# Fitting an antibody to a DUF6894 family protein

The site on this DUF6894 family protein from Devosia nitrariae posed a mixed chemical problem. Nonpolar side chains on its strands and a helix lay beside a long loop carrying charges, aromatic rings and accessible backbone. An antibody Fv had to cover the greasy surface while finding partners for any polar groups it buried.

Target sequence: MPHYFFDVENGSAFRDYVGRDLASLQAAKREADEALSAAVKNDLSRDTRRDIAINVRDEASIVVLRVALSYSATPPLPQG

Starting Fv: VH: EVQLVESGGGLIQPGGSLRLSCAASGFTFSRSNMSWVRQAPGKGLEWVSVIYRSGNIYYADSVKGRFTISRDNSKNTLYLQMSSLRAEDTAVYYCARLDSGSPDYWGQGTMVTVSS VL: DIQMTQSPFTLSASVGDRVTITCRASQSSDGRLNWYQQKPGKAPKLLIYAAFILQSGVPSRFSGSESGTDFTLTISSLQPEDFATYYCQQISEESTTFGQGTKVEIK

Predicted structure:
């Protein structure tokens, strides 16, 4: 069973030193997509911008998948 | 069903030795990352040691040189060999399986009391 | 090694209150920062990983944030089942460190 590591980027970086056994890269993508979804559930009421990425690494430390999301809630420029 | 059962705790005098065991079932033990964590009575959690699936081993500074983590994959068992025990080592010792996302697979704990 | 200083040690609150718990790391690290809930006689339960990502099945009233070496866990509206002890944990390759814990009690 393959082992994958899920590094998180959110301005800062959070390296996964533990990893997880998953049946396939497709399963790892589902885990990464769920992590992005869970990150959106975090309170955004004070955020105007958030960029989040999950880098999936294999046991050879190769990034085999990157999923990312960019959020912004900024006022439109004044008309003028 | 994942199960982790610790054993081997008891009362020991300072300077003594004790070996804790953690019997694992319900997962492929040989591919797992395993850890020991302790909690002194009425106190918080304190990490003790980790053995990664790669074979890499690390210890908390407070136990380094006195404790040895090991595993026997043929018996699905994690061990903690403790020596030169001190009063501050008194705690419930938990074994835990570590995954990304830090799963809730912890044993029930075994109590170690170091007292003269 | 990184020390995790958690505050407050004890917090008294009522159902419906907004609760904030803080962890400060002694230095910067790229290790994961997790938050756990522990009830008496039970193993800890993961709430938040990588500072702000909710574990599956965790209510959205829990949230996490980070600024430099400061990390917070917030419960937006405290529920009766939320009275427990909370720990932060930073995981790095060579060590793992827990904060001292914060006991959230009924006011």
């Amino acid at each position: 069973m393959p082992h994958y590591f899920f590094d998180v980027e959110n301005g800062s970086a959070f390296r996964d030193y533990v990893g997880r056994d998953l049946a396939s890269l497709q399963a790892a993508k589902r885990e990464a997509d769920e992590a992005l979804s869970a990150a959106v559930k975090n309170d955004l009421s004070r955020d105007t911008r958030r960029d989040i990425a999950i880098n999936v690494r294999d046991e050879a430390s190769i990034v085999v998948l990157r999923v990312a999301l960019s959020y912004s809630a900024t006022p439109p420029l004044p008309q003028g | 069903e994942v199960q982790l059962v610790e054993s081997g705790g008891g009362l020991i005098q300072p300077g003594g030795s004790l070996r804790l065991s953690c019997a694992a079932s319900g997962f492929t033990f040989s591919r797992s990352n395993m850890s020991w964590v302790r909690q002194a009575p009425g106190k918080g959690l304190e990490w003790v040691s980790v053995i990664y699936r790669s074979g890499n081993i690390y210890y908390a500074d407070s136990v380094k040189g006195r404790f040895t983590i090991s595993r026997d994959n043929s018996k699905n068992t994690l061990y903690l060999q403790m020596s030169s025990l001190r009063a501050e080592d008194t705690a419930v010792y938990y074994c835990a399986r570590l995954d990304s996302g830090s799963p809730d697979y912890w044993g029930q704990g075994t109590m170690v009391t170091v007292s003269s | 090694d990184i020390q995790m200083t958690q505050s407050p040690f004890t917090l008294s609150a009522s159902v419906g209150d907004r609760v904030t718990i803080t962890c400060r790391a002694s230095q910067s690290s790229d290790g994961r920062l997790n938050w756990y809930q522990q009830k008496p006689g039970k193993a800890p339960k993961l709430l938040i990983y990588a500072a702000f990502i909710l574990q599956s099945g965790v209510p959205s009233r829990f949230s996490g944030s980070e600024s430099g070496t400061d990390f917070t866990l917030t419960i937006s509206s405290l529920q009766p089942e939320d009275f427990a002890t909370y720990y932060c944990q930073q995981i790095s390759e060579e060590s793992t460190t827990f904060g001292q814990g914060t006991k959230v009690e009924i006011k």

The structures and binding effects described here all came from a predictive model, not from measurement. Numbering is sequential along each chain. Antibody residues are marked heavy or light, and each trial was compared with the baseline, the best design up to that point.

## The central loop of the target

In trial 1, light S29D/G31E gave a large predicted loss. Both CDR-L1 residues had only grazed the target, light S29 at A13 and light G31 at F14, R15 and Y17. The variant could not be placed reliably. Adding acids on either side of light D30, which hydrogen-bonded to target R15 and Y17, may have crowded or distorted CDR-L1.

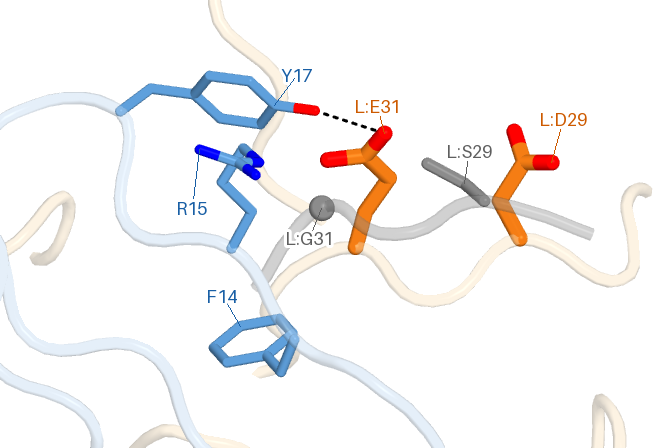
Light S29D/G31E near target F14, R15 and Y17, with old side chains in gray, new ones in orange and target residues in blue. Only one of the repeated predictions is pictured each time, with dashes for its possible hydrogen bonds; a bond that most other predictions lack is treated as absent in the text.

Trial 2, light E93G, was strongly disfavored by the calculation. This CDR-L3 glutamate had rested against target Y17, and the glycine variant yielded no trustworthy complex. In this background, the side chain may have helped to hold the antibody against the tyrosine.

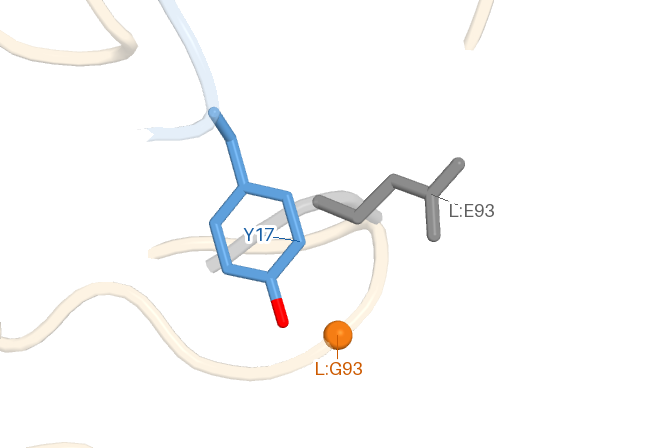
Light E93G beside target Y17, with the variant laid onto the earlier pose.

With heavy D99Y in trial 3, predicted binding was sharply reduced. The CDR-H3 aspartate had lightly brushed target V18, G19 and R20. No dependable pose emerged, so poor accommodation of a rigid ring there was only a possible explanation.

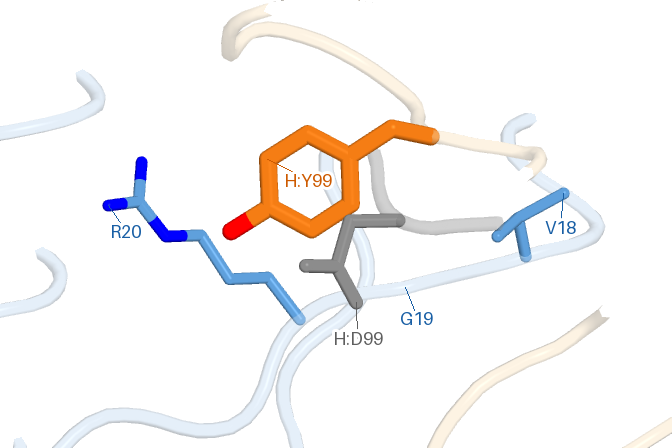
Heavy D99Y near target V18, G19 and R20.

## The nonpolar face around target V8 and F14

Light F52W made a poorer predicted binder in trial 4. The CDR-L2 phenylalanine had fitted against target V8, N10, A39 and I52, spanning strand and helix. Tryptophan kept those neighbors, reached target D43 and made a backbone hydrogen bond to N42. The contacts did not explain the loss, although the larger ring may have fitted less comfortably.

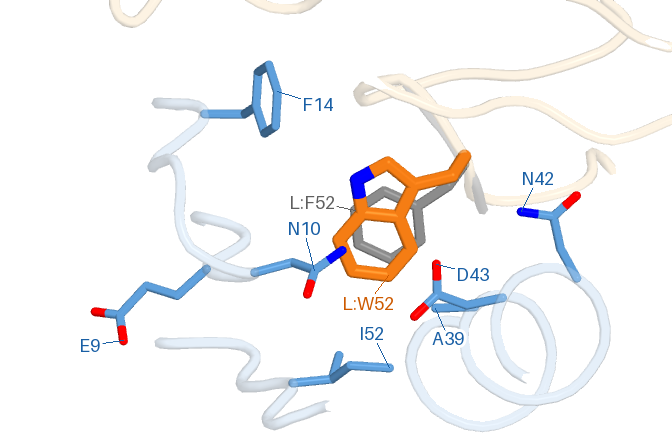
Light F52W among target N10, A39, N42, D43 and I52.

Trial 5 introduced light R32F, for a large predicted gain. Arginine at this CDR-L1 position had leaned on target D16 alone, while phenylalanine also contacted V8, F14 and R15. A flat, nonpolar ring probably covered this patch better and avoided burying a charge. Nearby, light F52 gained a backbone hydrogen bond to target N42, and light L54 drew away from that residue. This variant became the baseline.

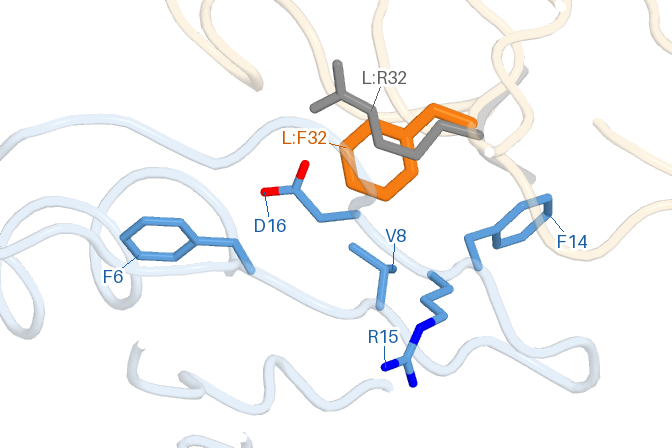
Light R32F with target F6, V8, F14, R15 and D16.

In trial 6, light G31V/A51V greatly reduced predicted binding. Like the residues they replaced, light V31 skimmed target F14, R15 and Y17, and light V51 touched F14. Elsewhere, light D30 lost its packing against target Y17 and light F52 its contact with I52, although heavy D99 gained a salt bridge to R20. One or both branched side chains may have nudged their neighbors out of place.

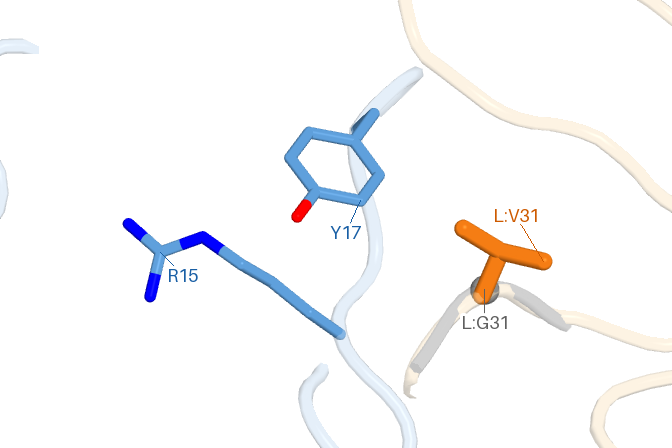
Light G31V beside target R15 and Y17.

## Target Y17 to R20 and the CDR3 loops

Predicted binding was essentially unchanged by heavy S100Y with light S92R in trial 7. Heavy S100 had used its side chain to hydrogen-bond to target D16 and the G19 backbone. Tyrosine gave up those bonds but reached target F6 and kept the backbone pairing with G19, perhaps an even trade. Light R92 stayed at the fringe of target Y17, and heavy N33 lost its packing against V18. Neither mutation was kept.

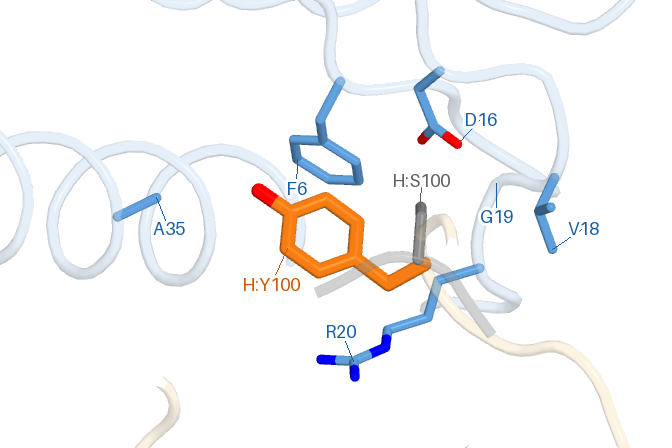
Heavy S100Y near target F6, D16, V18 and G19.

Trial 8 combined heavy D99Q with light E93G and was favored by the calculation. Glutamine lay against target R20, as aspartate had in the baseline, while glycine retained only a glancing contact with Y17. Heavy R31 lost its salt bridge to target D21. These contacts offered no clear reason for the gain. Light E93G had been costly alone in trial 2, so its effect apparently depended on context, possibly light F32 or heavy Q99. Both mutations entered the baseline.

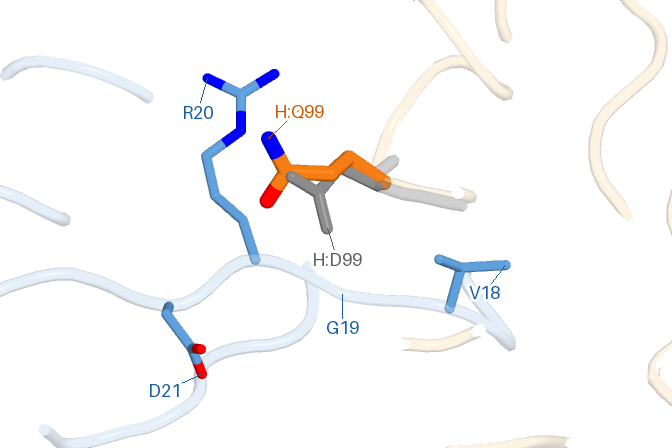
Heavy D99Q beside target V18, G19, R20 and D21.

For trial 9, heavy D104H with light F32R/S92G/G93E, the result was a large predicted loss. Heavy D104 had made no lasting target contact, and light S92 and G93 had been marginal to target Y17. The model found no convincing pose. Removing the light F32 ring from target V8 and F14 was a plausible cause, given trial 5, but the other mutations could have contributed.

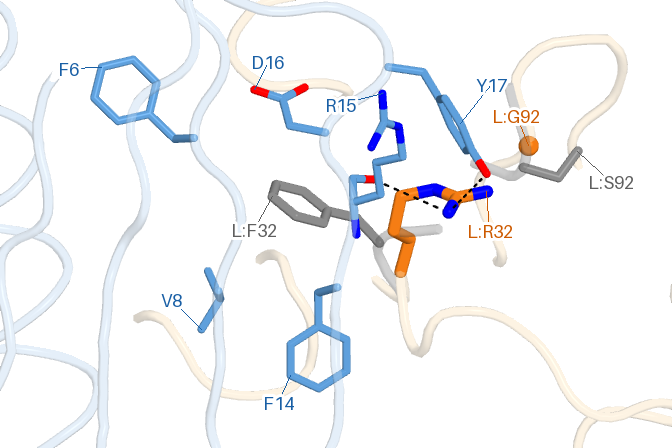
Light F32R/S92G with target V8, F14, R15, D16 and Y17.

## The light chain between loop and helix

Light D30S/A50V/I53L/L54I was a far poorer predicted binder in trial 10. Light D30 had paired backbones with target R15 and hydrogen-bonded to Y17. In CDR-L2, light A50 had touched target V8, light I53 had contacted V8 and A35, and light L54 had just reached A38 and N42. With both loops altered and the binding geometry uncertain, no single mutation could be blamed.

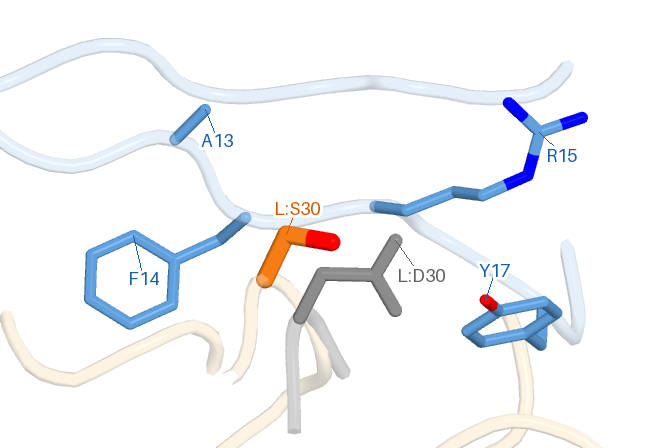
Light D30S near target A13, F14, R15 and Y17, with the variant laid onto the earlier pose.

Trial 11 took light I53L alone, and predicted binding was reduced. Isoleucine had bridged target V8 on the strand and A35 on the helix, whereas leucine touched only the helix, at A35 and A39. Polar contacts also shifted: heavy S100 lost its side-chain bonds to target D16 and G19, and heavy R31 replaced heavy R53 as the salt-bridge partner of D21. Isoleucine's branching, closer to the backbone, seemed better suited to this gap.

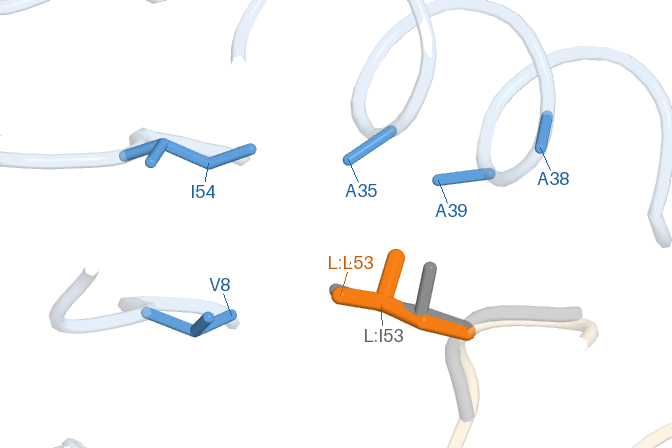
Light I53L among target V8, A35, A38 and A39.

## The surfaces around target F6, V18 and R20

In trial 12, heavy N33A/L98Y/G101L with light T96W produced a predicted gain. Heavy G101 had made no steady contact, but leucine reached target F6, E31 and A35, and its backbone hydrogen-bonded to R20. Heavy A33 gave up asparagine's hydrogen bond to the target V18 backbone. Heavy Y98 kept leucine's contact with V18, and light W96 added another where threonine had none.

Heavy S102 also gained a hydrogen bond to target R20 as heavy S100 lost one, and the D21 salt bridge passed from heavy R53 to heavy R31. Greater nonpolar burial was a likely benefit, though no mutation was isolated. The whole set joined the baseline.

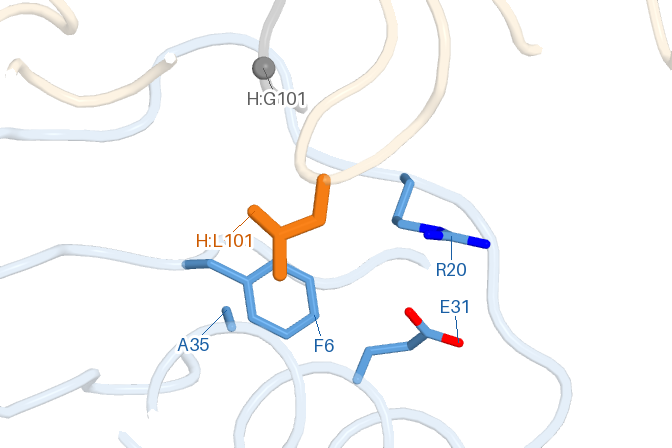
Heavy G101L with target F6, R20, E31 and A35, with the old binder laid onto the new pose.

Light F32Y, in trial 13, left predicted binding about level. The ring kept its contacts with target V8, F14, R15 and D16, and the hydroxyl bonded to the F6 backbone. That bond may merely have repaid the cost of removing the hydroxyl from water. Phenylalanine stayed.

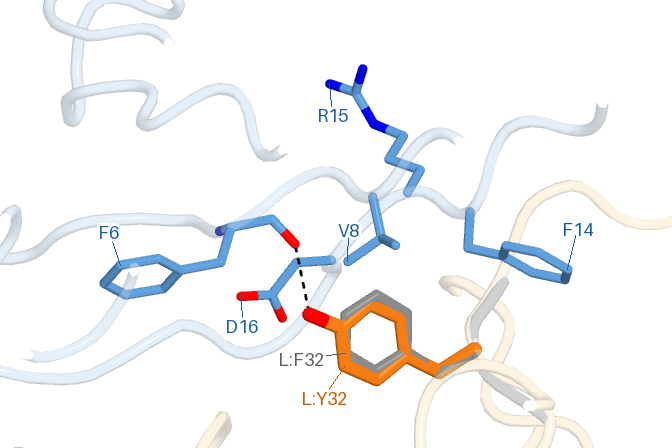
Light F32Y with target F6, V8, F14, R15 and D16.

Trial 14 tested heavy S102A, with no appreciable predicted gain or loss. Serine's hydrogen bond to target R20 gave way to simple packing, suggesting that the bond contributed little. The baseline kept serine.

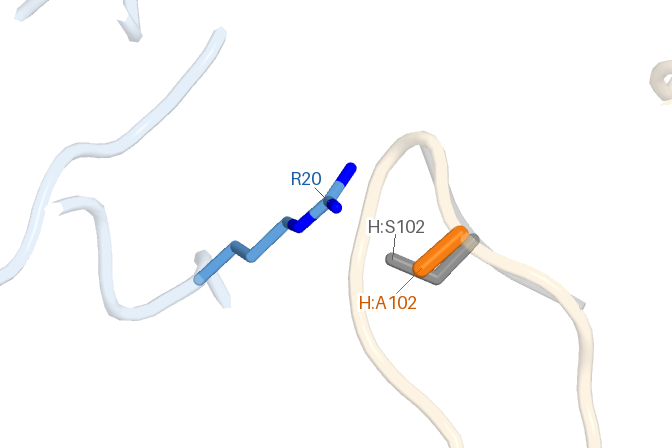
Heavy S102A beside target R20.

The calculation was indifferent to light A51S/S92V in trial 15. Light S51 sat against target F14 as alanine had, and light V92 remained peripheral to Y17. A small side chain appeared sufficient at light 51, polar or not. The pair was not adopted.

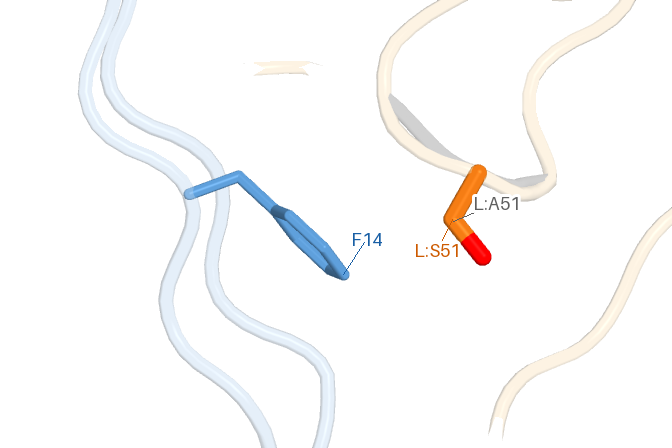
Light A51S beside target F14.

Heavy Q99E in trial 16 left predicted binding effectively unchanged. Glutamate lay along target R20 just as glutamine had, without forming a salt bridge, so the added charge seemed to bring little. Glutamine was retained.

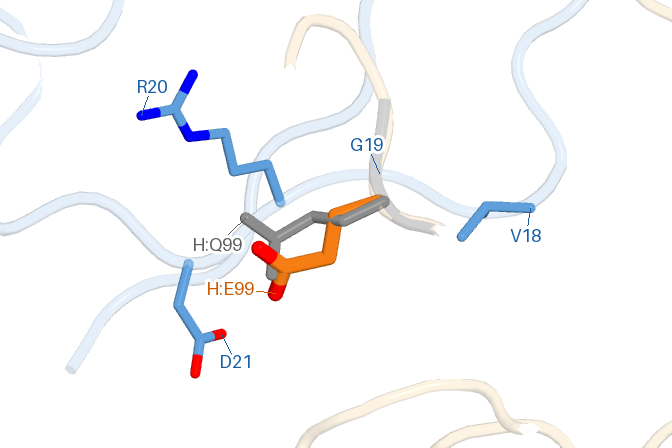
Heavy Q99E near target V18, G19, R20 and D21.

## What this target wants from a binder

The best design came from trial 12 and carried heavy N33A/L98Y/D99Q/G101L and light R32F/E93G/T96W. It was a far better predicted binder than the start, with a confidently modelled interface.

Final Fv: VH: EVQLVESGGGLIQPGGSLRLSCAASGFTFSRSAMSWVRQAPGKGLEWVSVIYRSGNIYYADSVKGRFTISRDNSKNTLYLQMSSLRAEDTAVYYCARYQSLSPDYWGQGTMVTVSS VL: DIQMTQSPFTLSASVGDRVTITCRASQSSDGFLNWYQQKPGKAPKLLIYAAFILQSGVPSRFSGSESGTDFTLTISSLQPEDFATYYCQQISGESWTFGQGTKVEIK

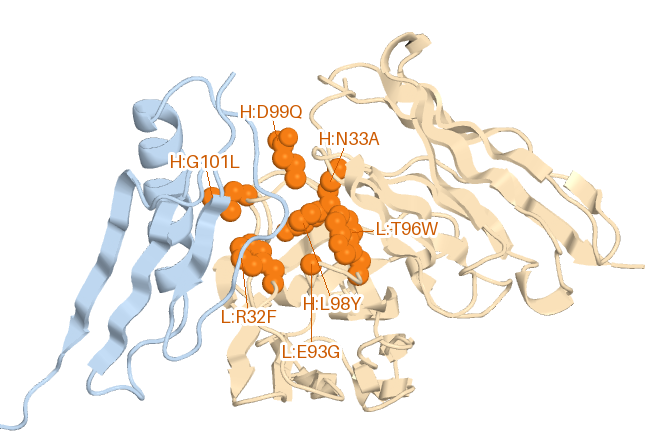
The final complex, with the target in pale blue, the binder in pale orange and side chains that differ from the start as orange spheres.

The predictions favored well-fitted nonpolar cover around target V8 and F14. The clearest preference was for an aromatic ring at light 32, either phenylalanine or tyrosine. Phenylalanine was preferred to tryptophan at light 52, and isoleucine to leucine at light 53. Heavy L101 against target F6 and the helix, with heavy Y98 and light W96 around V18, was favored as part of a group.

Along the target loop, the best model paired the light D30 backbone with R15 and the heavy S100 backbone with G19. Heavy R31 and R53 formed salt bridges to target D21 and E59, though neither arginine was mutated. Heavy 99 accepted glutamine or glutamate, heavy 102 serine or alanine, and light 92 tolerated several side chains.

The predictions argued against enlarging light G31, though it was only changed alongside other mutations. Tyrosine at heavy 99 and glycine at light 93 were each disfavored in the starting background, yet that glycine later belonged to a favored pair. An extra hydrogen bond or a nearby opposite charge was not in itself enough to improve predicted binding.